The target is a BolA family transcriptional regulator from a Rhodobiaceae bacterium.

Target sequence: MGRRERIISLLEKKFSDSFIEVSDDSHLHADHNPDAKLGGTHFSIKIVSKVFKGKSRIEKHRMVNNILDNEFKNGLHALSLILSEDE

Starting minibinder sequence: NIFGEIDSDEIIDLYQAAKDYVLEKYGDSAAYDALHRFLIYGSDEELLKVLIKILKEAEKELQ

Predicted starting complex, target first:
């Protein structure tokens, strides 16, 4: 299972019945990061979910970053996040 | 001035600005890893202190 698919799987555990879009953006960073040439280092993630209801912006970011902490330990370098309770 | 009045809900705007600066200047680096760890494990105050330090560095480079 590649990292993109693993990220989707991890997020679906918390954000079931939610819109989740995950894109590998690693190639946009390959000029400044040799590891990005192989993919799997930089991801854009959009989540629209009722789980975010009543949460502050920083709490939403902490939730997602915490879910993916093991990926950061294993080669994930950066996330770009769009997190909302409504479309 | 990027260090105007800030509350806890606005910290994430500063985090994203600091992240962009660190990624552009240092690439994928220990500084970005530190930002990630401050986001997850740090208090809002600890995170804000680190963000202010980084953004002051970025401001000096624009001068």

All structures and outcomes here are computed predictions rather than measurements, and real binding may differ.

Ile12, in the binder's first helix, rests against the target's Arg57, Ile58 and His61. Does Ile12→Lys make the modelled binder stickier to the target?

No, it is predicted to be less sticky, and the starting design remains the running best. The variant cannot be placed on the target with confidence, so its contacts are unknown. A positive charge probably sits badly in a greasy contact beside Arg57.

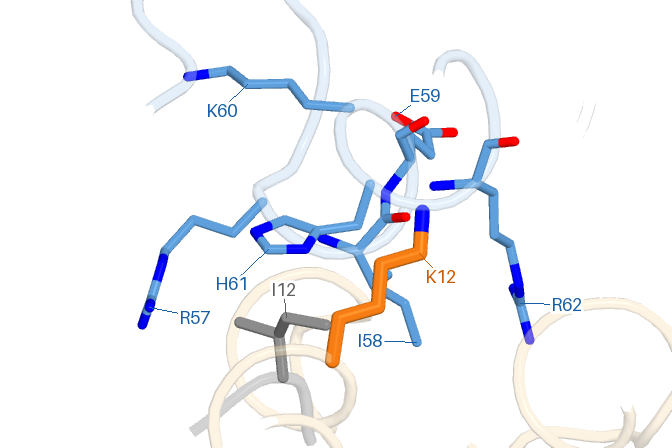
Ile12→Lys is laid onto the earlier design's pose, with the old side chain gray, the new one orange and target residues Arg57 to Arg62 blue. Each close-up shows one of several predicted models, with close polar atoms joined by dashes; only those that persist from model to model count as bonds in the text.

The binder's neighbouring Asp13 forms a salt bridge with the target's Arg57. Will the target be bound less tightly in the prediction after Asp13→Asn?

No, it is expected to be held about equally tightly, and the replacement is not kept. The variant's position is too uncertain to show what asparagine touches. Losing the charge costs little, which suggests that this salt bridge is dispensable.

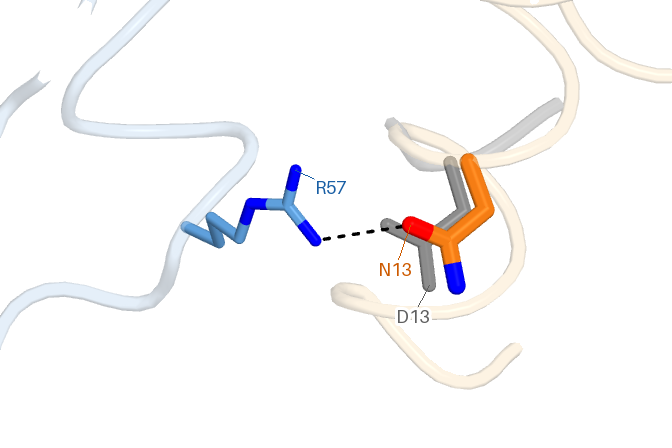
Asp13→Asn is shown beside the target's Arg57.

Leu47, in the binder's third helix, only grazes the target's Ile58 and Arg62. Does Leu47→Arg favour or disfavour predicted binding?

It disfavours predicted binding, so leucine stays. No reliable arrangement of the complex emerges. Arginine may be repelled by Arg62, or the binder may need leucine to hold its own helices together.

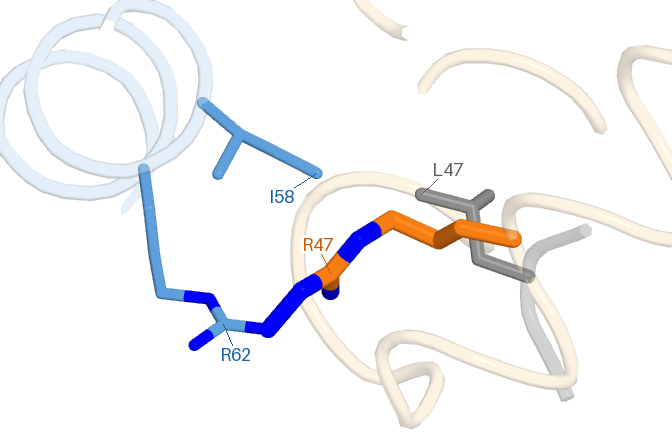
Leu47→Arg appears with the target's Ile58 and Arg62.

Lys19, in the binder's first helix, hydrogen-bonds to the backbone of the target's Leu79. Is Lys19→Tyr expected to make the binder stickier?

Yes, it is predicted to be stickier, and this variant becomes the running best. Tyr19 hydrogen-bonds to the backbone of the target's His77 and lies against His77 and Ala78. Elsewhere, the binder's Ser8 gains hydrogen bonds to the target backbone at Arg57 and Ile58, and the binder's Tyr32 gains one to the target's Asp69. The ring probably helps by adding a broad surface while still offering a polar tip, and it may settle the whole binder differently.

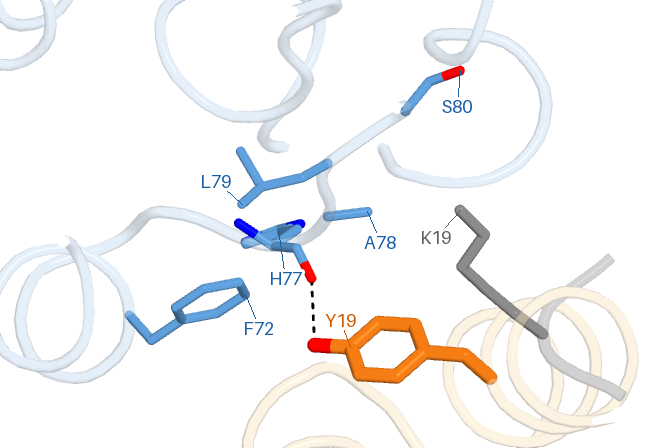
Lys19→Tyr is shown near the target's His77, Ala78 and Leu79.

Asp44, in the binder's third helix, makes a salt bridge with the target's Arg62. Will the modelled target be bound less tightly after Asp44→Leu?

No, predicted binding is about equally tight, and the running best keeps aspartate. Leu44 makes only faint contact with the target's Ile58 and Arg62, and the binder's Ser8 loses its hydrogen bond to the Ile58 backbone. This charge pair also seems to contribute little overall.

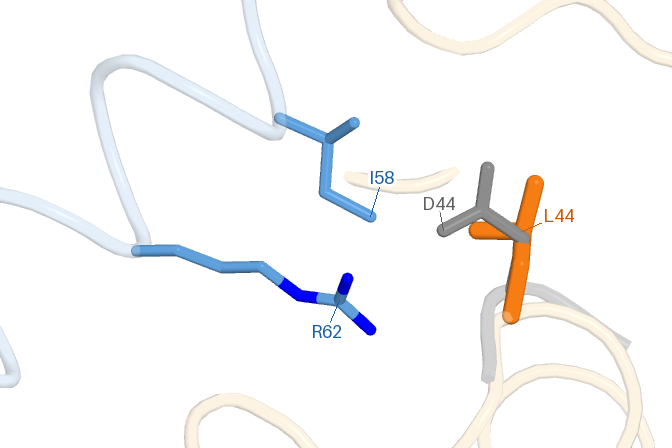
Asp44→Leu is drawn with the target's Ile58 and Arg62.

Leu23, in the binder's first helix, leans on the target's His77. Would Leu23→Trp be expected to favour or disfavour binding?

It disfavours computed binding and is dropped. Trp23 reaches the target's His29 and Asn33 as well as His77, to which it also hydrogen-bonds. These added contacts do not explain the decline, though the bulky ring may be awkward to accommodate.

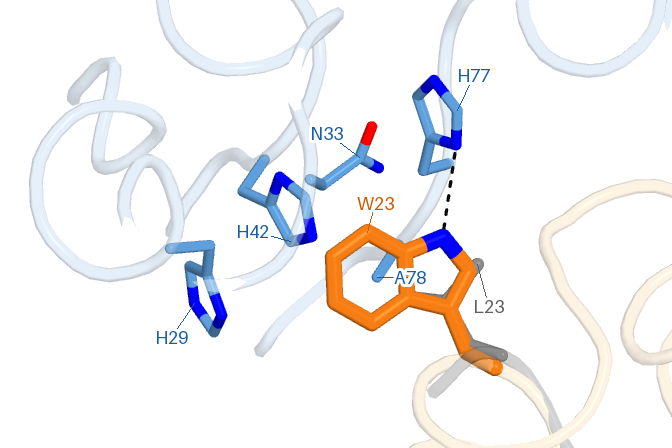
Leu23→Trp appears among target residues including His29, Asn33 and His77.

Tyr32, in the binder's second helix, hydrogen-bonds to the target's Asp69 and lies against Phe72 and Lys73. Does Tyr32→Ile make the binder stickier in the prediction?

No, the computed result is a less sticky binder, so tyrosine stays. The variant finds no dependable placement. Isoleucine has neither a hydroxyl for Asp69 nor a flat ring for Phe72, and either loss could matter.

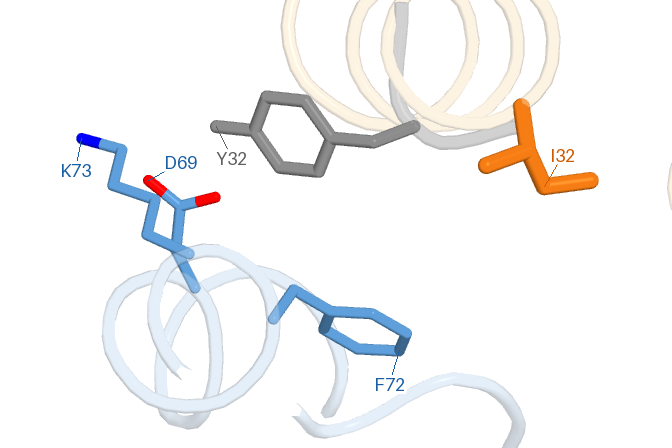
Tyr32→Ile is shown with the target's Asp69, Phe72 and Lys73.

The binder's Ile12 still sits against the target's Arg57, Ile58 and His61. Is the target expected to be bound less tightly after Ile12→Val?

No, it is predicted to be bound far more tightly, and Val12 joins the running best. Valine touches the same residues, while backbone hydrogen bonds from the binder's Asp9 to the target's Arg57 and from the binder's Gly42 to the target's Arg62 disappear. The contacts alone do not account for the gain. Perhaps a side chain smaller by one carbon lets the helix seat more comfortably while staying nonpolar, unlike lysine.

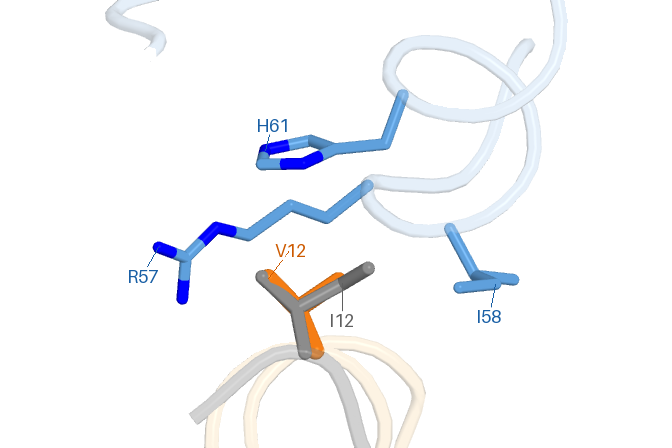
Ile12→Val is drawn against the target's Arg57, Ile58 and His61.

Ile40, in the binder's second helix, nestles against the target's Asn65, Asn66 and Asp69. Does Ile40→Ser favour or disfavour modelled binding?

It strongly disfavours modelled binding and is discarded. Where this variant sits is uncertain. Although these target residues are polar, their stretch of helix offers a surface to cover, and serine is probably too small to cover it.

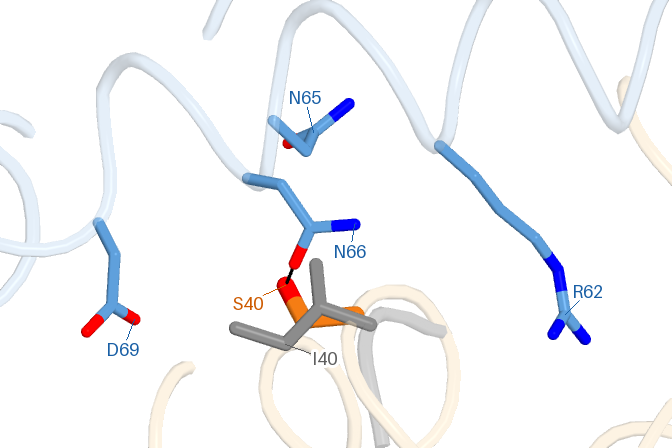
Ile40→Ser appears beside the target's Arg62, Asn65, Asn66 and Asp69.

Ile11, in the binder's first helix, touches the target's Ile58. Does Ile11→Leu make the modelled binder stickier?

Yes, it is predicted to be stickier, and Leu11 is carried forward. Leucine touches the same Ile58, so no new partner explains the improvement. The two side chains are equal in size and both greasy, which points to a better fit from moving the branch farther from the backbone.

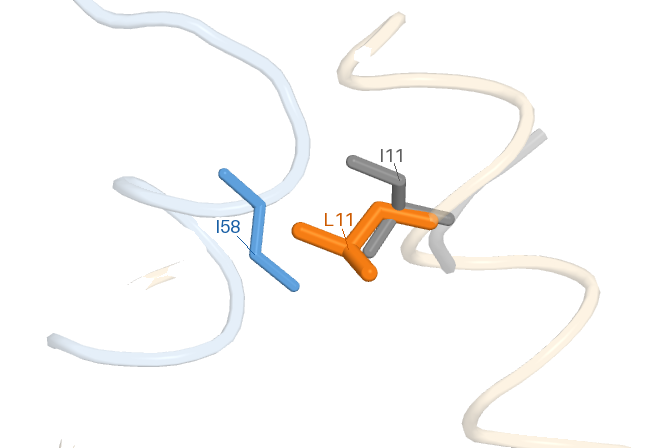
Ile11→Leu is shown next to the target's Ile58.

The binder's Val12 contacts the target's Arg57, Ile58 and His61. Will the target be bound less tightly in the prediction after Val12→Leu?

Yes, it is expected to be bound far less tightly, so valine stays. Leu12 meets the same residues, and the binder's Asp9 gains contact with Arg57. With valine ahead of both isoleucine and leucine, the likeliest reading is that space here is tight. A side chain that suits one position need not suit the next.

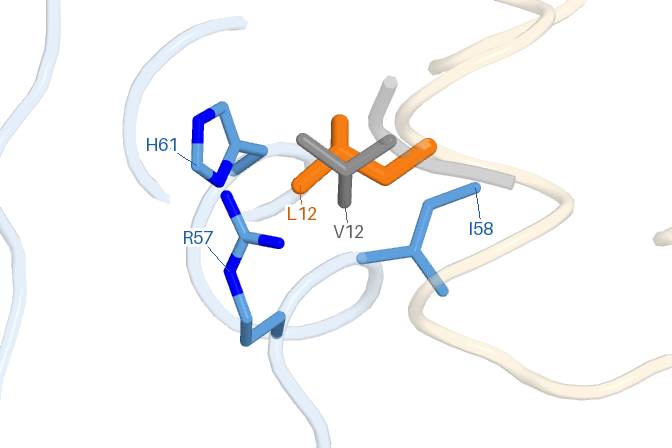
Val12→Leu appears with the target's Arg57, Ile58 and His61.

His36, in the binder's second helix, lies against the target's Asn65 and Phe72 and hydrogen-bonds to Asp69. Is His36→Ser predicted to favour or disfavour binding?

It greatly disfavours predicted binding, and histidine is retained. Ser36 merely brushes Phe72. The binder's Tyr41 picks up a hydrogen bond to Asp69, while its Leu23 loses touch with the target's His77. Serine appears too short to supply the ring's combination of surface contact and hydrogen bonding.

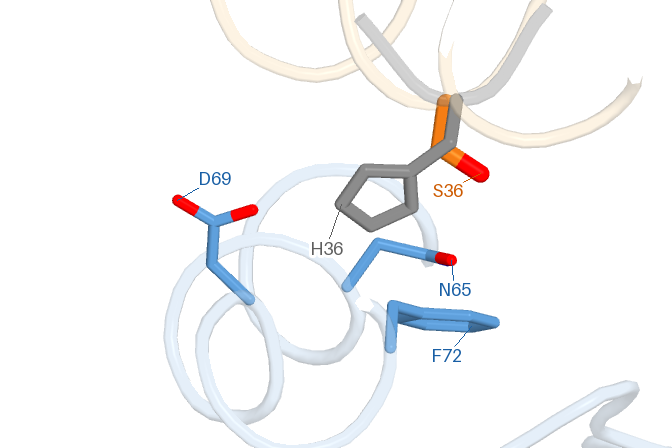
His36→Ser is drawn with the target's Asn65, Asp69 and Phe72.

Gln16, in the binder's first helix, has only glancing contact with the target's Leu79. Is Gln16→Glu expected to make the binder stickier?

No, it is computed to be about equally sticky, and the running best is unchanged. Glu16 just reaches the target's Arg57 and His61 without forming a salt bridge. Neither side chain seems engaged enough for the charge to matter.

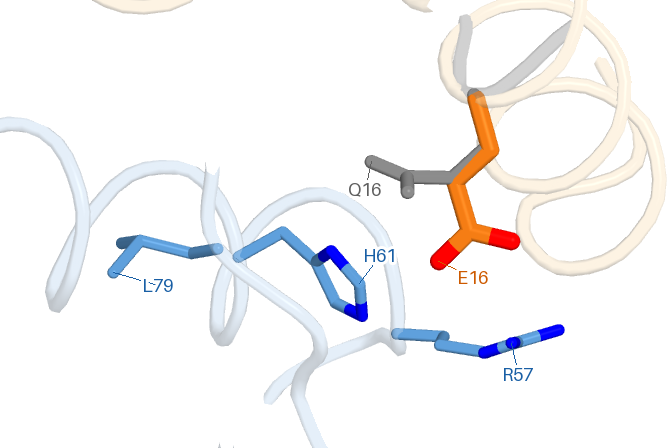
Gln16→Glu is shown near the target's Arg57, His61 and Leu79.

The binder's Ile40 covers the target's Asn65, Asn66 and Asp69. Will the modelled target be bound less tightly after Ile40→His?

Yes, predicted binding is much looser, so isoleucine stays. His40 touches and hydrogen-bonds to Asn66 and Asp69 but leaves Asn65. The binder also gains hydrogen bonds from His36 to the Asn65 backbone and from its Gly42 backbone to the target's Arg62. Taken with the serine variant, this suggests that nonpolar bulk of a suitable shape is worth more here than extra hydrogen bonds, which must compete with water.

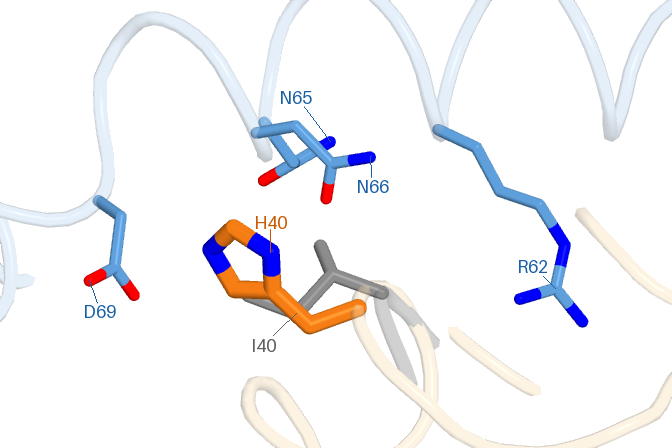
Ile40→His appears against the target's Arg62, Asn65, Asn66 and Asp69.

The binder's Asp44 remains paired with the target's Arg62. Does Asp44→Glu favour or disfavour computed binding?

It disfavours computed binding and is not adopted. Glu44 loses the salt bridge, touches the target's Ile58 and comes close to the target's Glu59. Since leucine gives up the same bridge at no clear cost, repulsion between the two glutamates is the more likely cause.

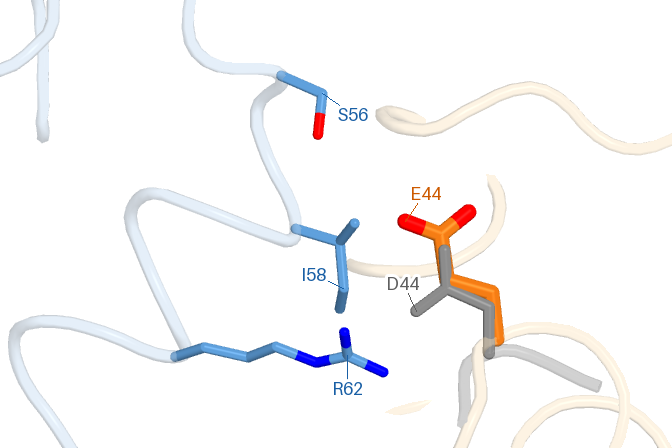
Asp44→Glu is drawn with the target's Ser56, Ile58 and Arg62.

The binder's Tyr32 offers its hydroxyl to the target's Asp69 and rests on Phe72 and Lys73. Does Tyr32→Asp make the binder stickier in the prediction?

No, it is expected to be far less sticky, and tyrosine is kept. The complex is too uncertain for its contacts to be read. Like isoleucine, aspartate removes the ring and hydroxyl, and it may also bring a repelling negative charge near Asp69.

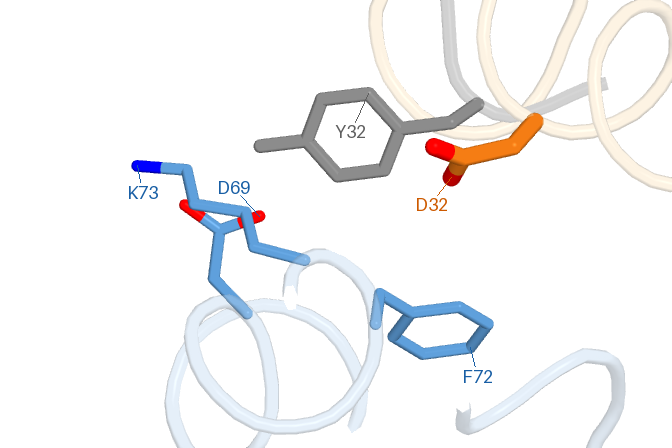
Tyr32→Asp is shown beside the target's Asp69, Phe72 and Lys73.

Leu39, in the binder's second helix, fits against the target's Ile58, Arg62 and Asn65, and its backbone hydrogen-bonds to Arg62. Is the target expected to be bound less tightly after Leu39→Phe?

Yes, far less tightly according to the prediction, so leucine stays. Phe39 keeps those contacts and adds the target's His61, while the binder's Ser8 and Asp9 come against the target's Ile58 and Arg57, respectively. No lost contact explains the drop, but the larger ring may crowd the site.

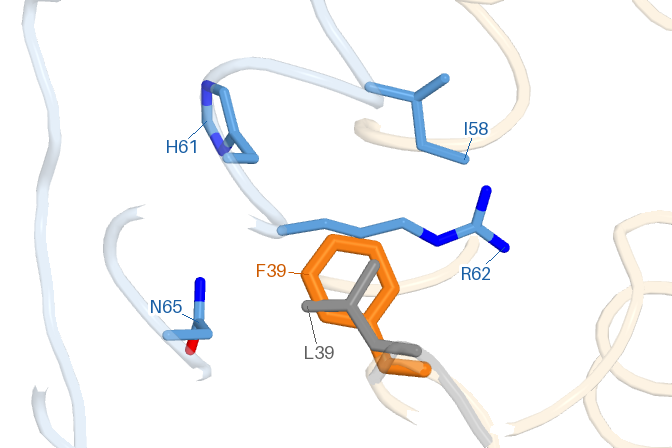
Leu39→Phe appears among the target's Ile58, His61, Arg62 and Asn65.

With the binder's Leu39 still against the target's Ile58, Arg62 and Asn65, does Leu39→Val favour or disfavour predicted binding?

It strongly disfavours predicted binding and is set aside. Val39 keeps the backbone hydrogen bond and its contacts with Arg62 and Asn65, but no longer reaches Ile58. As both larger and smaller replacements fare poorly, the site seems to require leucine's particular length and shape.

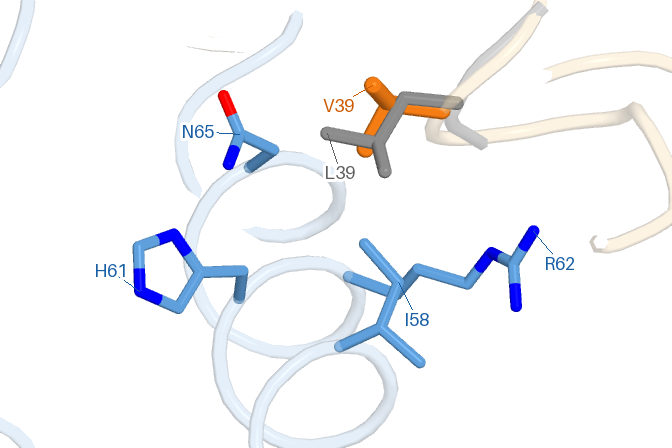
Leu39→Val is drawn with the target's Ile58, His61, Arg62 and Asn65.

Asp28, in the binder's second helix, touches the target's His77. Does Asp28→Ser make the modelled binder stickier?

Yes, it is predicted to be stickier, and the variant becomes the running best. Ser28 also touches His77, so the contacts offer no direct explanation. In the starting design Asp28 lies near the target's Asp35, and removing a negative charge from that neighbourhood may help.

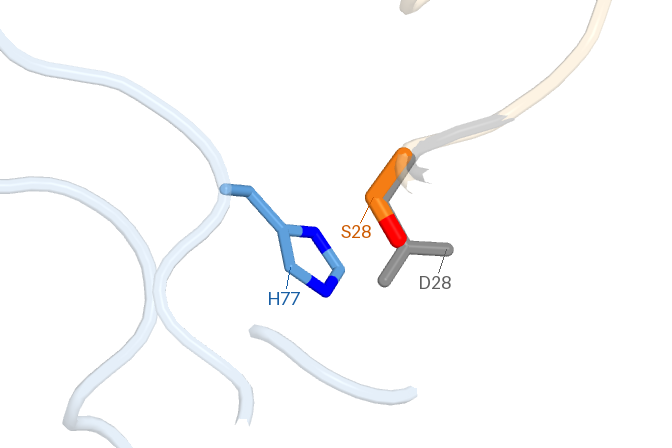
Asp28→Ser is shown next to the target's His77.

The best design overall carries Ile11→Leu, Ile12→Val, Lys19→Tyr and Asp28→Ser. Its interface is modelled with confidence, and its predicted binding is far better than that of the starting design.

Final sequence: NIFGEIDSDELVDLYQAAYDYVLEKYGSSAAYDALHRFLIYGSDEELLKVLIKILKEAEKELQ

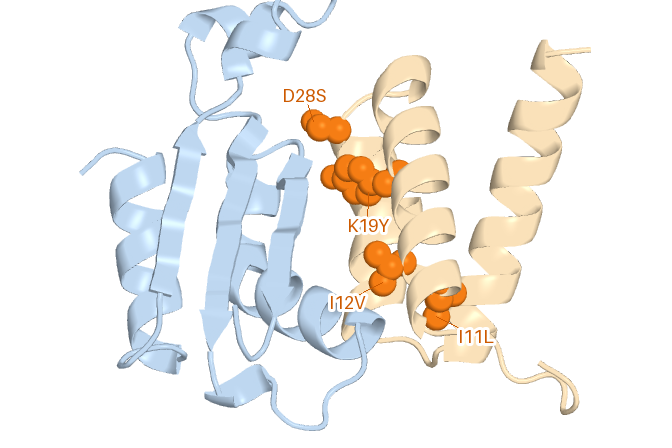
The whole final complex has the target in pale blue, the binder in pale orange and the side chains that differ from the start as orange spheres.

The predictions favour a binder that covers the target's helical surface from Arg57 to Lys73 with closely fitted side chains. Around the target's Ile58, that means leucine at binder position 11, a small nonpolar valine at 12 and leucine at 39. Farther along, they favour isoleucine at 40 over the target's Asn65, Asn66 and Asp69, and rings with hydrogen-bonding groups at 32 and 36, where tyrosine and histidine each engage the target's Asp69 and Phe72. Beside the target's His77, they prefer tyrosine at binder position 19 to reach the backbone, leucine at 23 and a small, neutral serine at 28.

The salt bridges from the binder's Asp13 and Asp44 each appear to matter less than this fit. The predictions discourage positive charge at binder positions 12 and 47, acidic side chains that approach the target's Glu59 or Asp69, extra bulk at binder positions 12, 23 and 39, and smaller side chains at 32, 36, 39 and 40. They also favour keeping a well-fitted nonpolar residue, as at 40, over trading it for more hydrogen bonds.